# How nanobody side chains meet a bacterial four-helix bundle

The starting design is a 124-residue nanobody that sits against the helices and loops of a bacterial four-helix bundle protein, mainly through CDR3. All structures and outcomes here are computed, and none is confirmed by experiment.

Target sequence: MDQVPNKKFDLGERTFEFSKRLIKFLKSLSKDPLLQTLILQAIRSGTSVGANYREADGSESKKDFIHKIMVCKKEAKETLYWLGLIQEQVEANNPELGWLIDECKQLVRIFGKISVS

Starting nanobody, numbered sequentially along the chain: QWQLVESGGGLVQAGGSLRLSCTASGRPISKYAMGWYRQTAGNEREWVAYITRDGKTEYADSVKGRFTISRDNAKNTVYLQMNSLKPEDTAVYYCAAGLRFIDDARDLDFVASWGQGTPVTVSS

In silico complex, binder last:
């Protein structure tokens, strides 16, 4: 089935959509206390990606912008780590987790590309 | 949050001309490289032209010599003058703002804001 979106997301919209899907997925997981600890870490870092991008978008200098983009990259890399640990705790081949991991990898790549521009 | 609104699209015969406009609200375009992209059904958006904050221009090879991008920061507006139009120029044209302080706006990943699009049809 063709999944082409009707609207091309800008980076702000893209990071917001990532956060919404991340929260929805993580809320669906079991109440196991060990897993819940990982989930809280993933939510904090994952939602911080978009929050820090909004801060970067308001920067007053290029140096400040790039610094804040590097914070976005850091948060995305941290989120990727937590999602990897969560993947070890859940059923293999979860399609939504697969999408979240792939999107997070793409966000790391995108912020890396911006930071050296 | 800011908004980009395109206008000036329509139906034109091959060899004709159109001028597209993109007016921004909420933020001054003077802080951003601005660009035009186009998209045909079933394809990714294709970069057409951009103009840096300082007014330097770049064009895709397919439109070089026929299209001219310009900006009027006082009117918060970017233009695309399209001359010698060909049927292969038929597409939806999108205005785009680059990332703050980044003048290279050719990469789709470097777009901070998109317009809604204005369709252009070039008939043979």
């Amino acid at each position: 089935m063709d999944q082409v979106p009707n609207k091309k997301f800008d980076l702000g919209e893209r990071t917001f959509e990532f956060s919404k899907r991340l929260i929805k997925f993580l809320k669906s997981l079991s109440k196991d206390p060990l897993l819940q600890t990982l989930i809280l870490q993933a939510i904090r870092s994952g939602t911080s990606v978009g929050a820090n991008y909004r801060e970067a978008d308001g920067s007053e200098s290029k140096k400040d912008f790039i610094h804040k983009i590097m914070v976005c990259k850091k948060e995305a890399k941290e989120t990727l780590y937590w999602l990897g640990l969560i993947q070890e705790q859940v059923e293999a081949n979860n399609p939504e987790l697969g999408w979240l991991i792939d999107e997070c990898k793409q966000l790391v790549r995108i912020f890396g590309k911006i930071s050296v521009s | 949050q800011w908004q980009l609104v395109e206008s000036g699209g329509g139906l034109v015969q091959a060899g004709g001309s159109l001028r597209l406009s993109c007016t921004a609200s909420g933020r001054p375009i003077s802080k951003y490289a601005m660009g035009w992209y186009r998209q045909t059904a079933g394809n990714e958006r294709e970069w057409v032209a951009y103009i840096t904050r300082d007014g330097k221009t770049e064009y895709a090879d397919s439109v070089k010599g026929r299209f001219t991008i310009s900006r009027d920061n006082a009117k918060n507006t970017v233009y695309l003058q399209m001359n010698s139009l060909k049927p292969e120029d038929t597409a939806v044209y999108y205005c785009a703002a680059g990332l703050r302080f980044i003048d290279d706006a050719r990469d789709l990943d470097f777009v901070a804001s998109w317009g809604q699009g204005t369709p252009v049809t070039v008939s043979s």

In CDR3, R100, F101 and I102 gather around target F65, while L99 and F110 rest on target I114. Binder D107 and D109 form salt bridges with target K113, and D109 also pairs with target R109. In CDR1, R27 pairs with target D57, and framework residues R45 and W114 lie against target K8.

## CDR3 along the target's helices

In the calculations, L99D/R100K is predicted to weaken binding greatly. Originally, L99 touches target I114, while R100 lies against target D57, S59 and F65 and hydrogen-bonds to the S59 backbone. The variant cannot be placed reliably. Burying a carboxylate beside an isoleucine is a plausible cost, but this pair does not separate the two changes.

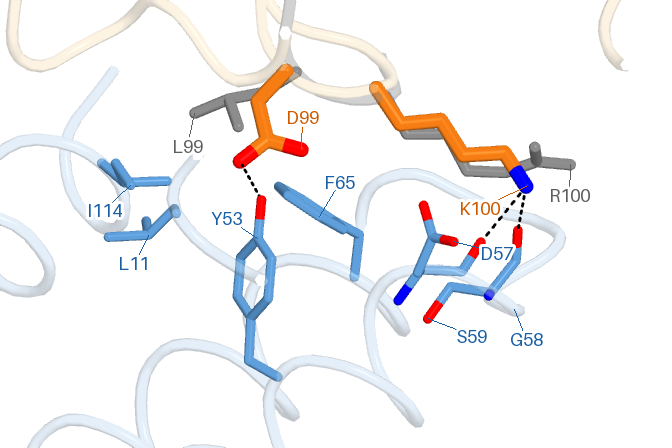
L99D/R100K near target D57, S59, F65 and I114, with old side chains gray, new ones orange and target residues blue. Here and below, any dashes link polar atoms that lie close in one sampled model; the text follows the consensus of the predictions, so the two can differ.

With D109V/A112N, the binder is expected to grip more loosely than the start. Valine cannot form D109's salt bridges to target R109 and K113, and asparagine adds bulk where A112 only grazes target D10 and Y53. No dependable pose emerges, and either change could be responsible.

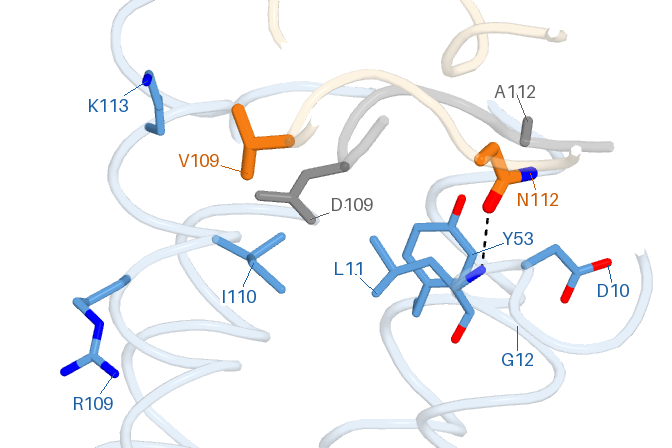
D109V/A112N with target D10, Y53, R109 and K113.

The R106E variant is predicted to bind less tightly than the start. Binder R106 has no lasting contact with the target, and the variant's placement is uncertain, so contacts do not explain the cost of this charge reversal.

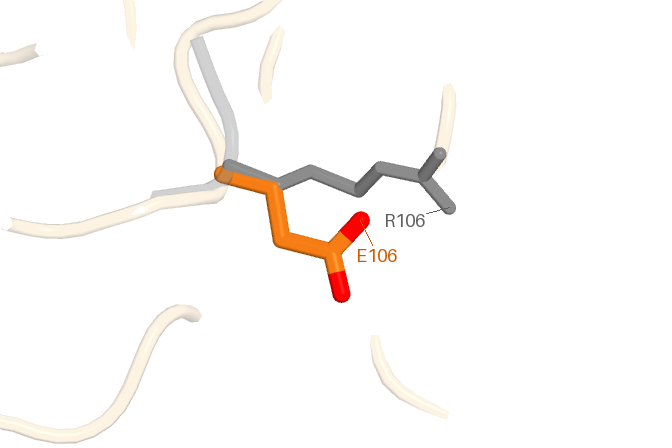
R106E, with no target residue close enough to draw.

The modelled complex with I102V is far looser than the starting one. Binder I102 nestles against target F65 and S117, whereas the valine variant finds no convincing pose. Valine keeps the branching but is one carbon smaller, which suggests that hydrophobic reach matters here.

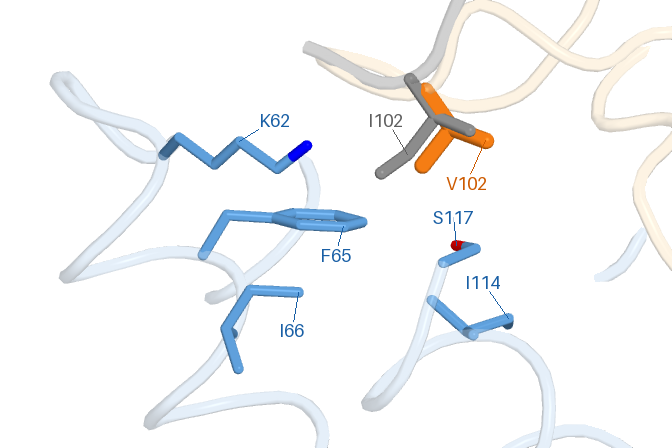
I102V among target K62, F65, I66, I114 and S117.

F101Y/A112Y is computed to weaken binding. Binder F101 lies along target S59 through K62 and against F65, while A112 has little contact. The new hydroxyl at 101 or the much larger ring at 112 might be hard to accommodate, but there is no trustworthy pose to consult. The start remains the best design so far.

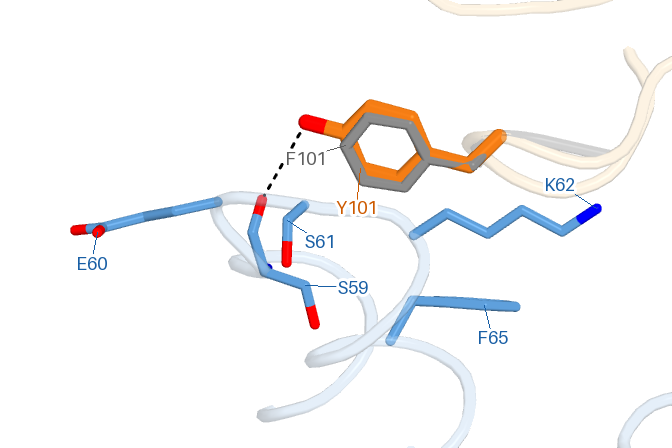
F101Y beside target S59, E60, S61, K62 and F65.

## The charged edge near the target's N-terminus

Once S113R is made, the binder is expected to hold the target more tightly than the start does. Serine only brushes target D10, whereas the longer, positive arginine forms salt bridges with target D10 and E13. These apparently outweigh the loss of the bridge between binder D109 and target R109. S113R is carried forward.

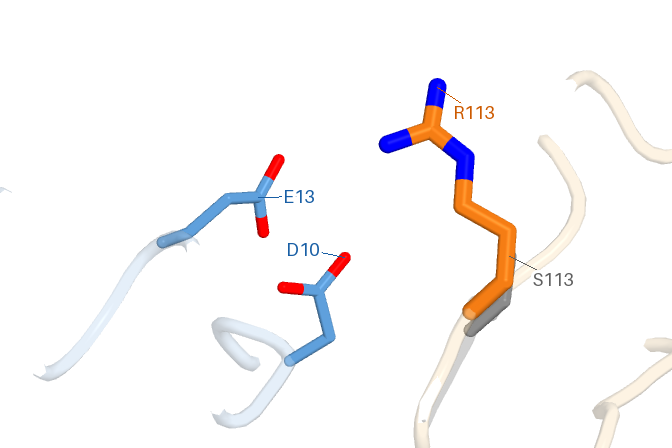
S113R with target D10 and E13.

The L108E/D109Q variant is predicted to bind less tightly than the best design so far. Where L108 hardly reaches target K8, glutamate forms a salt bridge to it, and binder E44 gains one too. Neutral Q109 still touches target I110 but loses the bridge to target K113. The acid at 109 may be worth more than the new pairings, though neither change is tested alone.

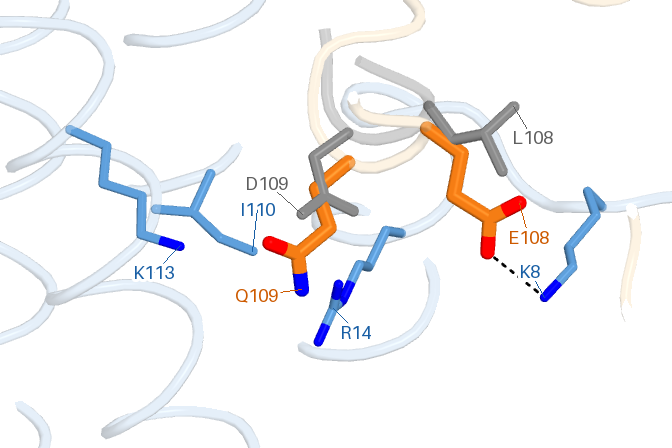
L108E/D109Q with target K8, R14, I110 and K113.

## The hydrophobic patch and its rim

With L99M, the computed complex is looser than with the best design so far, in which L99 touches target L11, Y53 and I114. Methionine trades I114 for target F65. Despite small packing gains elsewhere, binder R100 leaves F65 and binder V111 loses its backbone hydrogen bond with target L11. The longer side chain seems to unsettle its neighbours.

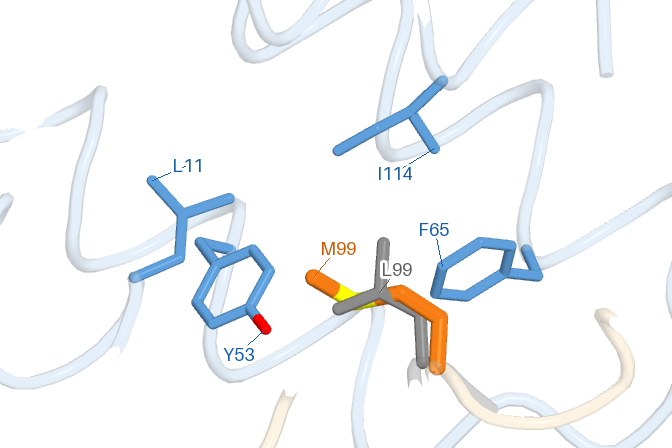
L99M among target L11, Y53, F65 and I114.

Y32K/I102M is predicted to weaken binding sharply. Binder Y32 only skims target D57, while I102 rests on target F65 and S117, and the variant has no reliable placement. Together with I102V, this hints that isoleucine's shape matters, although the new CDR1 lysine could also be responsible.

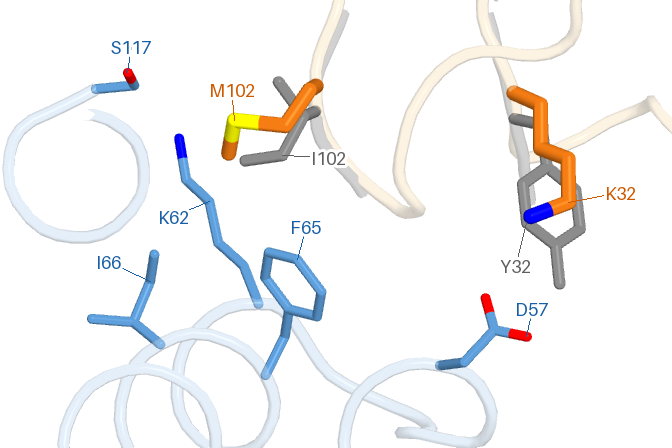
Y32K/I102M with target D57, F65 and S117.

After Y32K/L99W, the expected grip is far looser than that of the best design so far. Tryptophan may be too bulky for leucine's place against target L11, Y53 and I114. That remains an inference, since the pose is unresolved and Y32K is again present.

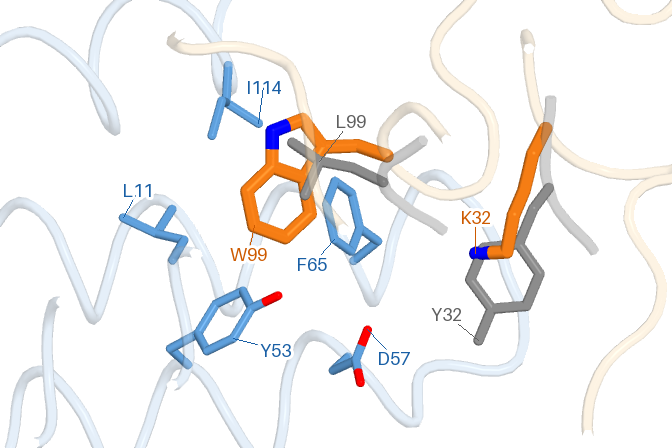
Y32K/L99W with target L11, Y53, D57, F65 and I114.

The R100K/F110L variant is predicted to bind more tightly than the best design so far. Lysine keeps arginine's hydrogen bonds to the backbone of target D57 and S59, with less packing. Leucine keeps phenylalanine's contact with target I114 but gives up target K113, and binder D109 regains its bridge to target R109. Slimmer side chains may let the loop settle better, though neither can be credited alone.

Both changes are kept. Since lysine is tolerated here, L99D becomes the likelier culprit in L99D/R100K.

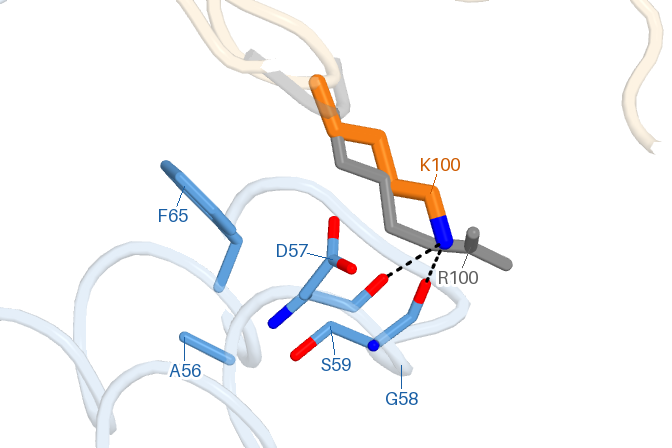
R100K beside target D57, G58, S59 and F65.

The modelled complex bearing A112N is looser than with this new best design. Alanine scarcely meets target D10 and Y53, while asparagine packs against D10 and hydrogen-bonds to the backbone of target L11. However, the pose shifts. Binder L99 loses target L11 and F65, and binder D109 gains packing with target K113 but loses a salt bridge to target R14. The local gain seems to cost more elsewhere.

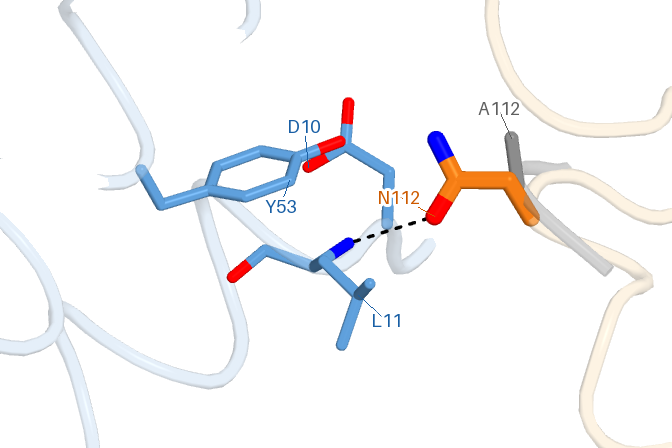
A112N near target D10, L11 and Y53, with the old binder laid onto the new pose.

## Salt bridges on the flanks

In the calculations, R27F/D109T is predicted to weaken binding greatly. Phenylalanine cannot replace R27's salt bridge to target D57, nor can threonine replace D109's bridges to target R14 and R109. No credible pose results. Losing charge pairing at both sites is a likely cause, with each one's share unknown.

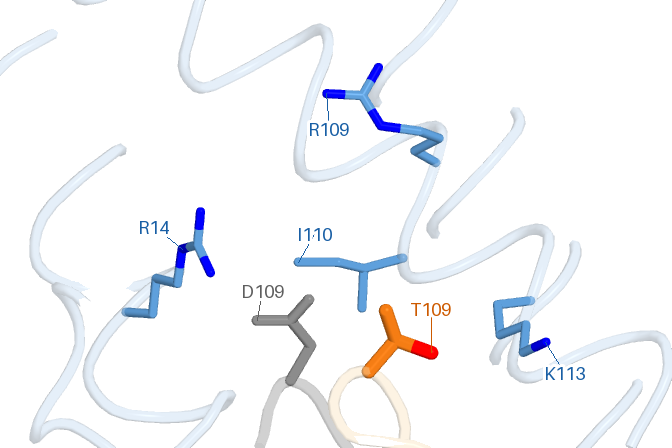
D109T with target R14, R109, I110 and K113.

## Around target L11 and K8

With L99A, the binder is expected to grip more tightly than the best design so far. Leucine touches target L11, Y53, F65 and I114, whereas alanine touches only I114, and binder I102 also loses contact with F65. Contacts alone do not explain the gain. A small nonpolar residue may relieve crowding, which would fit the poorer results with methionine and with the pairs containing tryptophan or aspartate. L99A is carried forward.

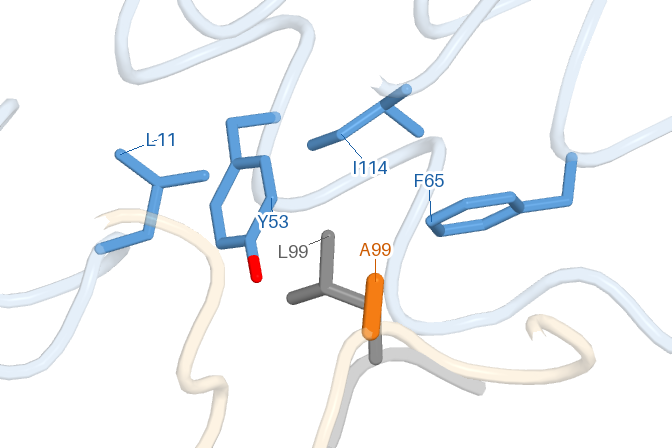
L99A among target L11, Y53, F65 and I114.

The R106S/L108I variant is predicted to bind more tightly than the design that has just gained L99A. Isoleucine settles against target K8, which leucine only grazes, perhaps using the hydrocarbon part of the lysine. Neither arginine nor serine at 106 makes steady contact. The packing offers an explanation, but R106E shows that position 106 can matter without touching the target. Both changes stay.

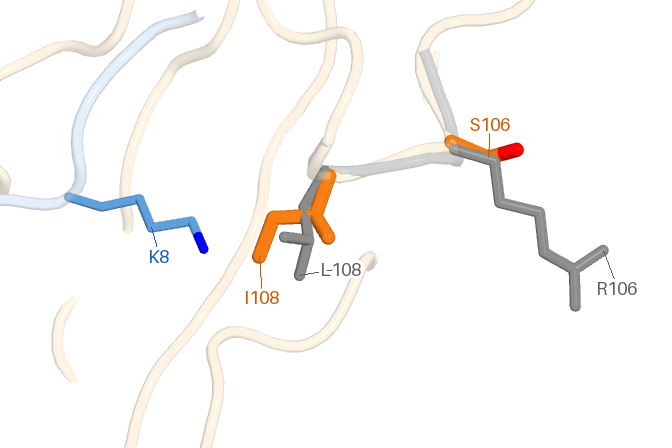
R106S/L108I with target K8.

With A112F, the computed complex is far looser than with the best design so far. Unlike alanine, the ring reaches target L11, I110 and I114, but the binder shifts. Binder D109 loses target R14 and I110, and binder D107 loses its packing against target K113. New salt bridges from binder D109 to target K113 and binder R113 to target E13 do not appear to compensate. As with asparagine, and possibly tyrosine, extra bulk at 112 seems to displace the loop.

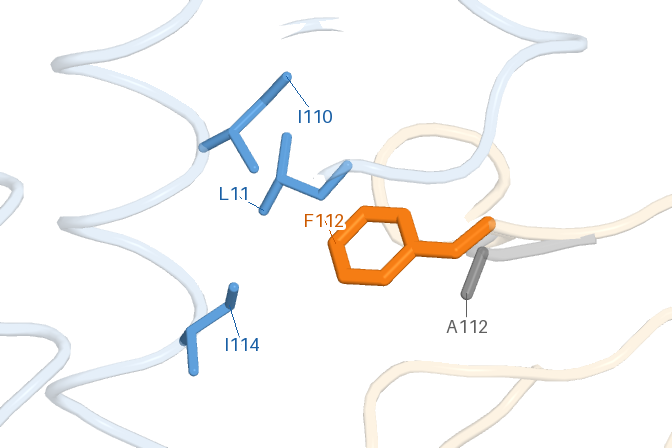
A112F against target L11, I110 and I114, with the old binder laid onto the new pose.

## The interface as a whole

The best design overall carries L99A/R100K/R106S/L108I/F110L/S113R. It is predicted to bind far more tightly than the start, and its interface is modelled with confidence.

Final sequence: QWQLVESGGGLVQAGGSLRLSCTASGRPISKYAMGWYRQTAGNEREWVAYITRDGKTEYADSVKGRFTISRDNAKNTVYLQMNSLKPEDTAVYYCAAGAKFIDDASDIDLVARWGQGTPVTVSS

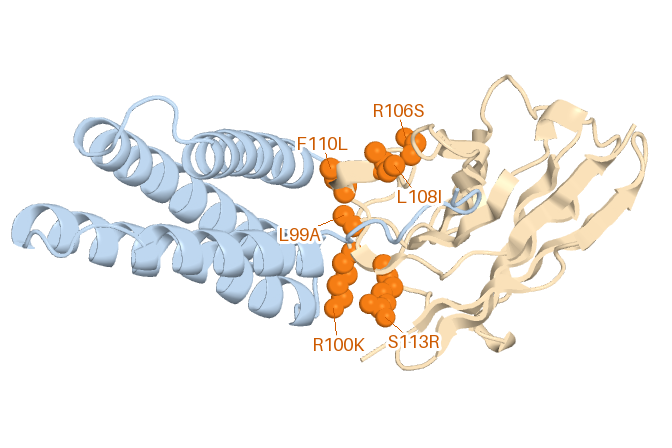
The whole final complex, with the target pale blue, the binder pale orange and side chains that differ from the start as orange spheres.

The predictions favor a binder that matches the target's charges: R27 for target D57, R113 for target D10, D107 for target K113, and D109 for target R14 and R109. Backbone hydrogen bonds also feature, with the binder's K100 side chain reaching target D57 and S59, and binder V111 pairing with target L11.

For packing, they favor phenylalanine at 101 along target S59 to K62 and F65, isoleucine at 102 by target S117, and aliphatic residues at 108 and 110 against target K8 and I114, respectively. Binder positions 99 and 112 do best with alanine among the residues tried.

They argue against enlarging either alanine, shortening I102 or placing glutamate at 106 and, from paired changes only, against removing the acid at 109. On this target, a new contact is not expected to help if making it displaces the rest of CDR3.